The target was a bacterial phosphotransferase, possibly a single domain of it, and the binder was an antibody Fv. The site lay on a set of strands, the adjoining loop and the N-terminal segment.

Target sequence: MNALIDKPEIRTLIPHAGTMCLLDNVIDWDDESIVCITGTHRDKTNPLRREGRLSSLNALEYGAQAAAIHGGLRARAAGTIAPACYLAALRDAHLYVDRLDDLASPLEIRAQRLFGDAGNTIYKCAISAGGISVAEGRVTIMVRV

Starting design: VH: QVQLVQSGAEVKKPGSSVKVSCKASGGSLYRSAVSWVRQAPGQGLEWMGWIIPKLDYTNYAQKFQGRVIITADESSNTAYMELNSLKSEDTAVYYCAKNDGSTGGSPSGSSIHLLDIWGQGTMVTVSS VL: DIVLTQTPLSLPVSLGDQASISCRSSQSLEDSFVTIYHHWYLQKPGQSPKLLIYKVSNRASGVPDRFSGSGSGTDFTLKISRVEAEDLGVYFCSQDVIGKSETFGAGTKLELK

Predicted structure:
């Protein structure tokens, strides 16, 4: 048994396939929040790269996947399986760096559940690398029917 | 259940180095986090640092920056803590520890900083 | 670095007493995310520490409900409603900066009068 939820287990919790599964590990979670860590921002095969660069605009996609993983973990804790979901909205976004692909340290993604019902959930997200703020914002995750 | 077994006690001279091993059985260290904590005689607990071997990611307490090296070896399922430039103040029991990931089957959460699997400890005595 | 100060350092009790141990942080452990990373451990004589309470108030698996944790900001408390012989030992509070670092208090020895 591992305290550290790894990539194979993450793939069972969310529908993202291949290189679109952006997060490597869950390092902390409870009913209200999740913290993930990843090195995929440095991968040249990252599907969000454009012209060799990973724009910091993509930081909140990392946040959205952390929220989706958290939803999957909550569903599994309740004895159910989370339905497929998608990033429906992004609000209050602040970007503190230009690009992610040149950050040497792993990304750390924190997400806290603010509000949710059966159809959608709002998370507060913050992304950092080596203790330096990268981005923050709110993401709305909606069930795909 | 995961068990952590540490190397035996060591007596060292000031200025030398020590490398303590922590071998896991019943589970892999590679995809988990391993922390090192020490306890001087009659004193409290002092966190030294941790490693996530899969990510090759370490963090050290500021007090030990530059003197401590934490590593892991996947093939032997063993973590190591090396402390350099030993002083008499480094005389302590050194523990490796990790979170089990299980809270009696509870699905309500986990955290790599919640240390509920501990090695037996390794006494390191630094004396001339 | 965050410093955790425990009081008292020694707490003599009779079996059946209520016991209360305080932990004060040099900085608030609250941020804009509601989760507070404050924990309690028990080290019995000759044993390694064991997790008791995590994230302020959650009992670890197998911990009896006579143990409770509370607190916010800089002030945290562990209470034992009715001390039993198996509860004797040294109690440590801890805090972590998730994904980075951890610190411990100096400990409180719970012992018989």
């Amino acid at each position: 048994m591992n305290a550290l939820i790894d990539k194979p287990e993450i793939r069972t919790l969310i529908p993202h396939a291949g290189t679109m599964c952006l997060l490597d590990n869950v390092i902390d979670w409870d009913d209200e929040s999740i913290v993930c860590i990843t090195g995929t921002h440095r991968d040249k095969t990252n599907p969000l790269r454009r012209e060799g660069r990973l724009s910091s605009l993509n930081a909140l996609e990392y946040g959205a996947q952390a929220a989706a993983i958290h939803g999957g973990l909550r569903a599994r804790a309740a004895g159910t399986i989370a339905p497929a979901c998608y990033l429906a909205a992004l609000r209050d976004a602040h970007l503190y760096v230009d690009r992610l692909d040149d950050l040497a340290s792993p990304l750390e993604i924190r997400a806290q559940r603010l509000f949710g019902d059966a159809g959608n959930t709002i998370y507060k997200c913050a992304i950092s690398a080596g203790g330096i703020s990268v981005a923050e914002g709110r993401v709305t995750i909606m069930v795909r029917v | 259940q995961v068990q952590l077994v540490q190397s035996g006690a060591e007596v060292k001279k000031p200025g030398s180095s020590v490398k303590v091993s922590c071998k896991a059985s019943g589970g892999s260290l590679y995809r988990s986090a391993v922390s090192w904590v020490r306890q001087a005689p009659g004193q409290g607990l002092e966190w030294m640092g941790w490693i996530i071997p899969k990510l090759d990611y370490t963090n050290y307490a500021q007090k030990f920056q530059g003197r401590v090296i934490i590593t892991a070896d996947e093939s032997s399922n063993t973590a190591y803590m090396e402390l350099n430039s030993l002083k008499s103040e480094d005389t302590a029991v050194y523990y490796c520890a990790k979170n089990d990931g299980s809270t009696g089957g509870s699905p309500s959460g986990s955290s790599i900083h919640l240390l509920d699997i501990w090695g037996q400890g390794t006494m390191v005595t630094v004396s001339s | 670095d965050i410093v955790l100060t425990q009081t008292p350092l020694s707490l003599p009790v009779s079996l059946g007493d209520q016991a209360s141990i305080s932990c004060r942080s040099s900085q608030s452990l609250e941020d804009s995310f509601v989760t507070i990373y404050h924990h309690w451990y028990l080290q019995k004589p000759g044993q390694s520490p064991k997790l008791l309470i995590y994230k302020v108030s959650n009992r670890a698996s197998g911990v009896p409900d006579r143990f409770s944790g509370s607190g916010s900001g800089t002030d945290f408390t562990l209470k034992i409603s009715r001390v039993e012989a198996e509860d004797l030992g040294v109690y440590f509070c801890s805090q972590d900066v998730i994904g980075k670092s951890e610190t411990f208090g100096a400990g409180t020895k719970l012992e018989l009068k």

Structures and binding effects alike were computed, not measured. Numbering is sequential along each chain shown; H: and L: mark the binder's heavy and light chains, and unprefixed residues belong to the target.

The site combined acidic residues (D6, D28, D30, D31, E32, E108) with hydrophobic ones (L4, I27, W29, V35, I37). In the starting design, CDR-H3 lay along I27 to W29, CDR-H2 covered I37, and CDR-L1 reached R110, Q112 and K124.

The first variant, H:N99W with L:F33Q, was predicted to form a looser complex than the starting design. L:F33 in CDR-L1 had rested against R110, Q112 and K124 to A126, whereas glutamine only grazed Q112 and K124. In CDR-H3, H:N99 had packed against A3, which the larger tryptophan merely brushed in a shifted pose. Lost packing at either position may have been responsible, and the starting design was retained.

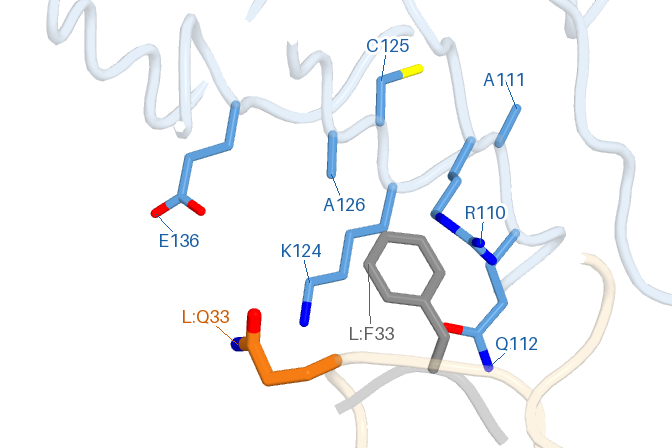
L:F33Q near R110, Q112 and K124, with the old side chain gray, the new one orange and target residues blue. Only one of the repeated predictions is pictured each time, with dashes for its possible hydrogen bonds; only those that persist from model to model count as bonds in the text.

Set against the starting design, H:S108R with H:S110E showed superior predicted binding. Both lay in CDR-H3. Arginine packed against W29 and A77, where serine had made only marginal contacts, suggesting that its longer reach helped. Glutamate kept the backbone pairing with W29 but gave up serine's other hydrogen bonds to A3 and W29. The pose shifted, bringing H:R31 onto L4 and H:I52 onto I27 as H:I112 left both. Neither substitution could be credited alone, and both were carried forward.

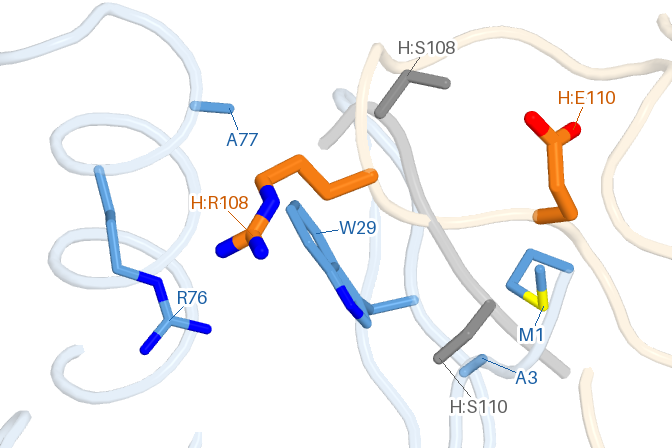
H:S108R and H:S110E with M1, A3, W29 and A77.

H:Y57R with H:S111G likely disfavored complex formation relative to the best design so far and was not kept. H:Y57 in CDR-H2 had covered I37, P106 and E108 and hydrogen-bonded to E108. Arginine formed a salt bridge to E108 but lost P106, while glycine in CDR-H3 lost serine's hydrogen bonding to D28. The new charge pair apparently did not make up for these losses.

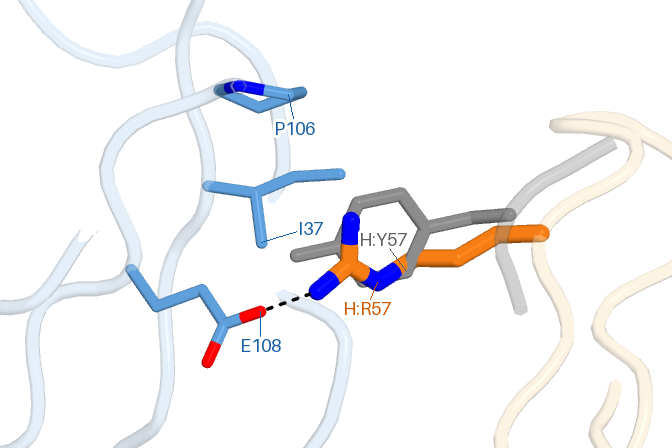
H:Y57R with I37, P106 and E108.

With H:R108E and H:S111Y in place, predicted binding was far weaker than for the best design so far, and both were discarded. Glutamate lost arginine's packing against W29 and scarcely reached A77, tyrosine lost serine's hydrogen bonding to D28, and the pose moved. Added negative charge near an acidic surface and a bulky ring at a small polar position were both plausible causes.

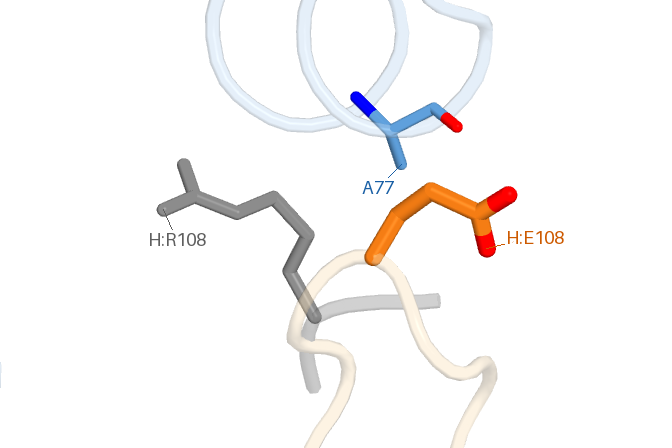
H:R108E near A77, with the old binder superimposed on the new pose.

As a variant of the best design so far, H:G101L with L:F33L was predicted to be a much weaker binder and was dropped. H:G101 in CDR-H3 had brushed M1, but leucine there found no stable partner. L:F33 by now lay against E136 and G137, and its replacement contacted K124 instead. Elsewhere, H:R108 lost A77 and L:Y37 lost its hydrogen bond to E32, so part of the cost may have been indirect.

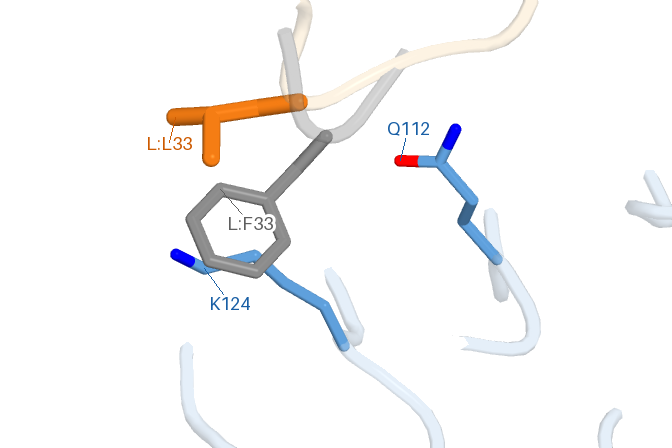
L:F33L near Q112 and K124, with the old binder superimposed on the new pose.

The complex with H:K54S and H:N59H, both in CDR-H2, was modelled as far less tight than that of the best design so far, which stayed unchanged. Lysine had packed against L4 and formed a salt bridge with D6; the short, neutral serine only skimmed L4. Histidine lost asparagine's faint contact with E108, and the pose shifted. Loss of the lysine's reach and charge seemed the likelier explanation.

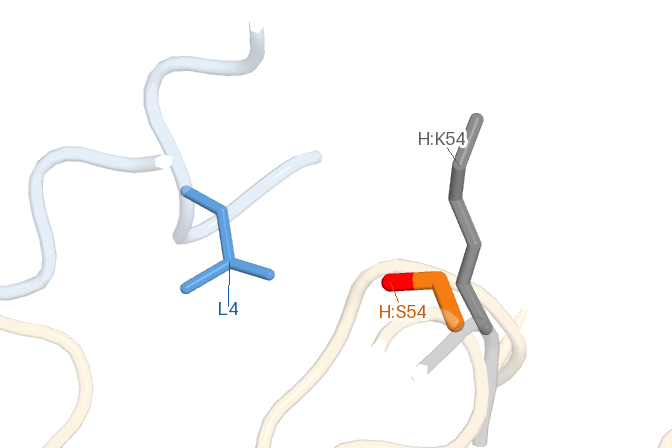
H:K54S near L4, with the old binder superimposed on the new pose.

Compared with the best design so far, H:Y57N with H:S106N had markedly inferior predicted binding and was rejected. It removed the ring that covered I37, P106 and E108, along with a CDR-H3 serine that lay against D31. The variant could not be placed reliably on the target, so no new contacts were available to explain the result.

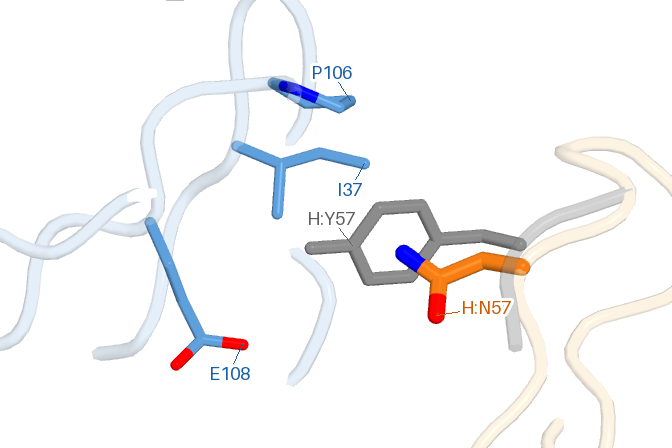
H:Y57N with I37, P106 and E108.

L:F33Q with L:G99Y likely disfavored complex formation strongly, leaving the best design so far in place. L:F33 had contacted E136 and G137, and the backbone of L:G99 in CDR-L3 had hydrogen-bonded to R110. Glycine permits backbone shapes that tyrosine resists, but this explanation remained speculative because the variant's pose was uncertain.

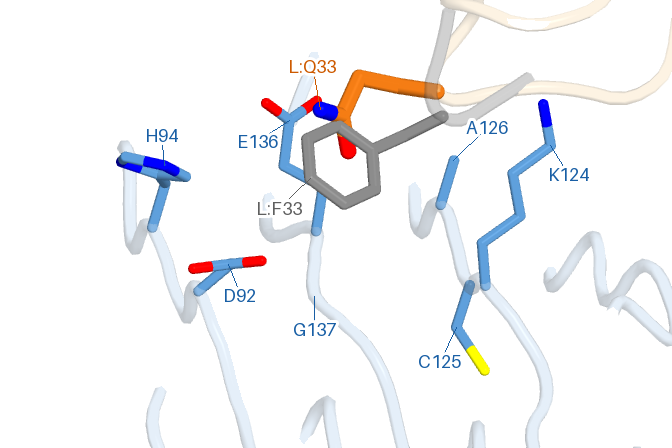
L:F33Q near K124, E136 and G137, with the variant superimposed on the earlier design's pose.

With H:N99I and L:S32E, computed binding was much weaker than for the best design so far, and neither was retained. Position H:99 had no lasting contact before or after. In CDR-L1, glutamate exchanged serine's backbone hydrogen bond to K124 for a salt bridge with R138, but also sat close to D92. Repulsion from that aspartate may have contributed, as may the withdrawal of H:R108 from W29 and A77.

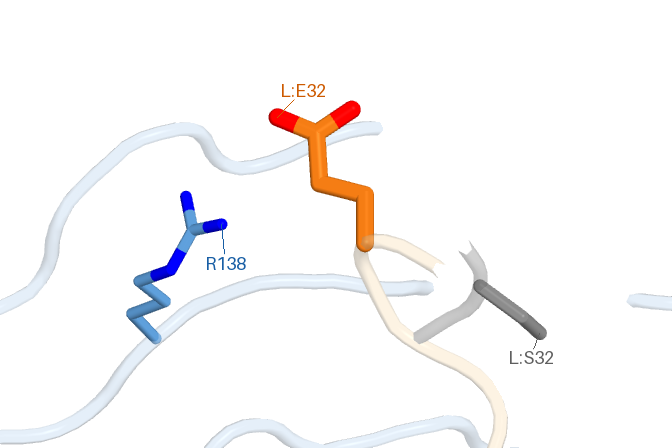
L:S32E with R138.

Built on the best design so far, L:D31E with L:Y37R was predicted to be a stronger binder. Both lay in CDR-L1, where neither acid at L:31 held a steady contact. Tyrosine had hydrogen-bonded to D30, E32 and S33, whereas arginine formed salt bridges with D28 and D30. Matching a positive charge to this acidic cluster was the likeliest source of the gain, although it was not tested alone. H:E110 also gained packing against M1, and L:I98 against W29. Both substitutions were carried forward.

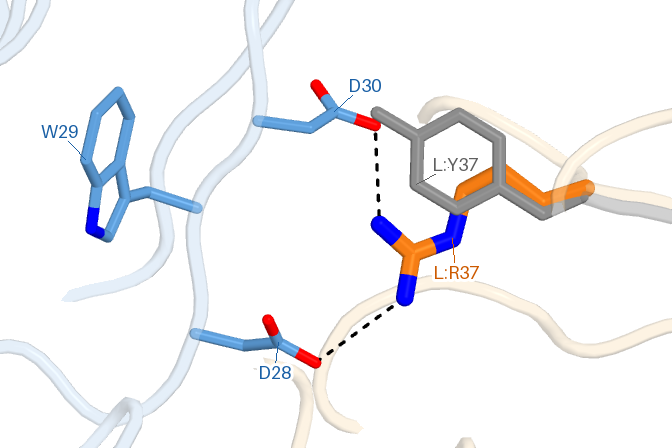
L:Y37R near D28, W29 and D30, with the old binder superimposed on the new pose.

The H:R31Y and L:S32L variant was predicted to bind less tightly than the new best design so far and was set aside. In CDR-H1, tyrosine traded arginine's salt bridge with D6 for packing against N2. L:S32 no longer had a stable partner, and leucine only brushed Q112. L:D96 also came close to D28, so less favorable electrostatics may have accounted for the decline.

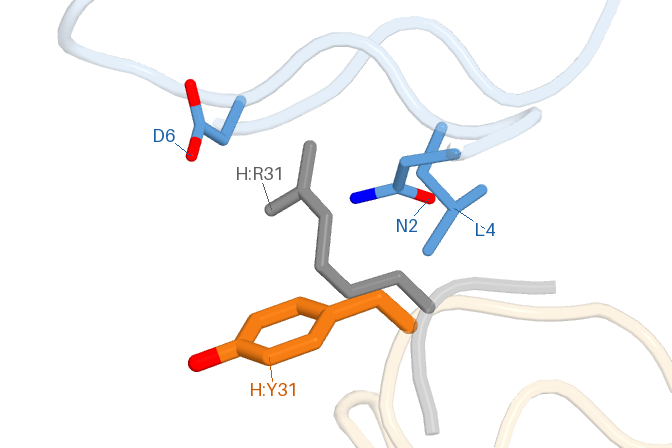
H:R31Y with N2, L4 and D6.

When H:R31N with H:G101N was set against the best design so far, predicted binding was indistinguishable, and the pair was not adopted. The salt bridge from H:31 to D6 was again lost, but in a shifted pose H:N31 packed against L4 and hydrogen-bonded to its backbone. H:N101 replaced glycine's slight contact with M1 by packing and a backbone hydrogen bond to N2. These N-terminal contacts may have compensated for the missing charge.

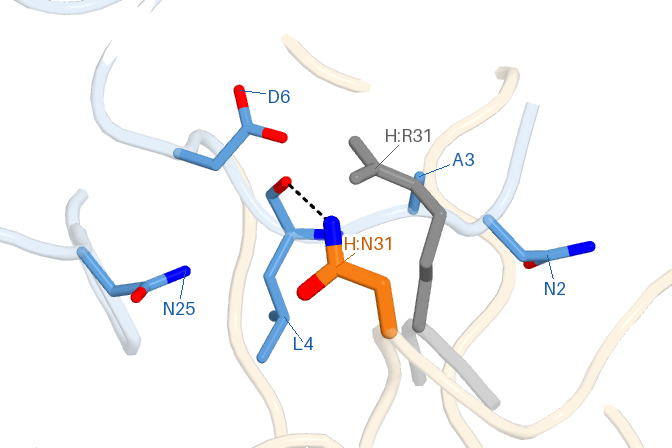
H:R31N with N2, L4 and D6.

H:I112V with L:F33Y likely disfavored complex formation relative to the best design so far and was not kept. Valine in CDR-H3 still lay against D28 but lacked isoleucine's backbone hydrogen bond to it. L:F33 now only grazed Q112, whereas tyrosine spread over K124 to A126 and E136. The added packing brought no net benefit, possibly because the hold on D28 mattered more.

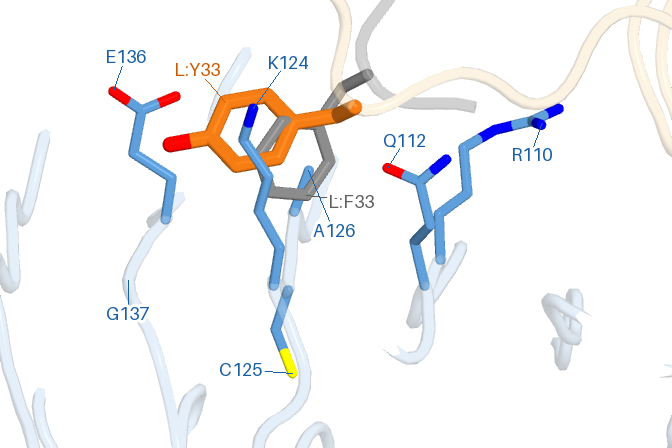
L:F33Y with Q112, K124, C125, A126 and E136.

With H:E110S and L:V34G in place, modelled binding was weaker than for the best design so far, and both were dropped. The restored serine replaced glutamate's packing against M1 with hydrogen bonds to A3 and W29, while L:34 in CDR-L1 stayed in marginal contact with Q112. These local changes did not explain the decline. The pose shifted, however, separating H:I52 from I27 and breaking the hydrogen bond between H:Y57 and E108.

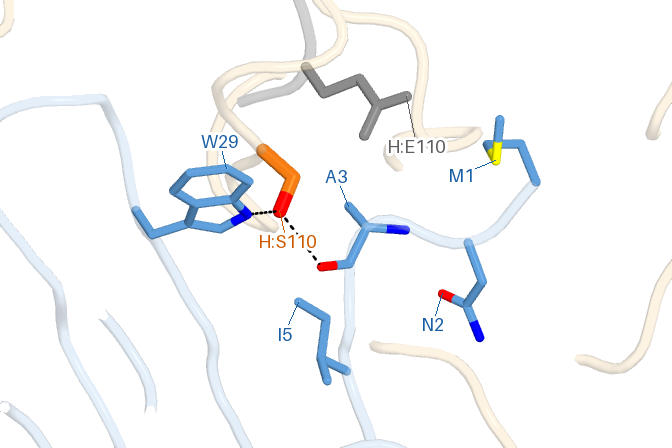
H:E110S with M1, A3 and W29.

As a variant of the best design so far, H:E110S with L:T35S was predicted to be a weaker binder and was discarded. H:S110 again gave up M1 and hydrogen-bonded to W29. In CDR-L1, serine hydrogen-bonded to D30, which threonine had only skimmed. The pose moved, and the same H:I52 and H:Y57 contacts disappeared. This recurrence suggested that glutamate at H:110 helped seat CDR-H2, although the reversion was never tested alone.

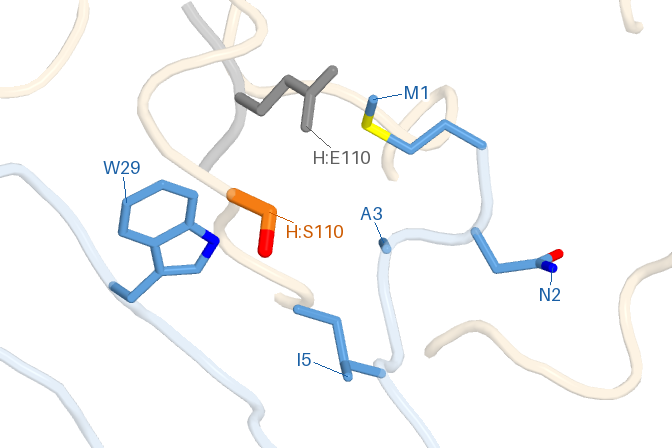
H:E110S with M1, N2, A3, I5 and W29.

The best design overall carried H:S108R, H:S110E, L:D31E and L:Y37R. It was predicted to bind far better than the starting design, and its interface was modelled with confidence.

Final design: VH: QVQLVQSGAEVKKPGSSVKVSCKASGGSLYRSAVSWVRQAPGQGLEWMGWIIPKLDYTNYAQKFQGRVIITADESSNTAYMELNSLKSEDTAVYYCAKNDGSTGGSPRGESIHLLDIWGQGTMVTVSS VL: DIVLTQTPLSLPVSLGDQASISCRSSQSLEESFVTIRHHWYLQKPGQSPKLLIYKVSNRASGVPDRFSGSGSGTDFTLKISRVEAEDLGVYFCSQDVIGKSETFGAGTKLELK

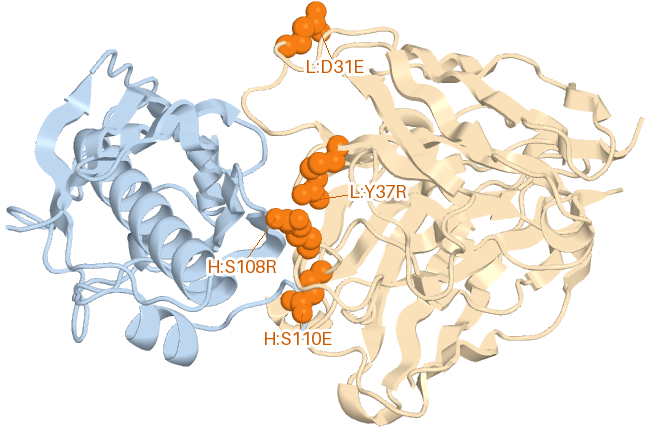
The final complex, with the target pale blue, the binder pale orange and side chains that differ from the start as orange spheres.

Taken together, the predictions favored long, positively charged side chains facing the target's aspartates: L:R37 at D28 and D30, H:R108 at D31, and H:K54 and H:R31 at D6, although asparagine was tolerated at H:31 alongside H:G101N. They also favored hydrogen bonding to D28 from the small H:S111 and the backbone of H:I112, glutamate at H:110 beside M1, and glycine at L:99 beside R110. Hydrophobic packing completed the interface, with H:I52 on L4 and I27, L:I98 on W29 and V35, and the ring of H:Y57 on I37 while it hydrogen-bonded to E108.

The predictions disfavored variants that placed acids at H:108 or L:32, restored serine at H:110, or replaced H:K54, H:Y57, H:S111 or L:F33, though paired substitutions left each individual effect uncertain. A new salt bridge or broader packing did not by itself ensure better predicted binding when established contacts were lost elsewhere.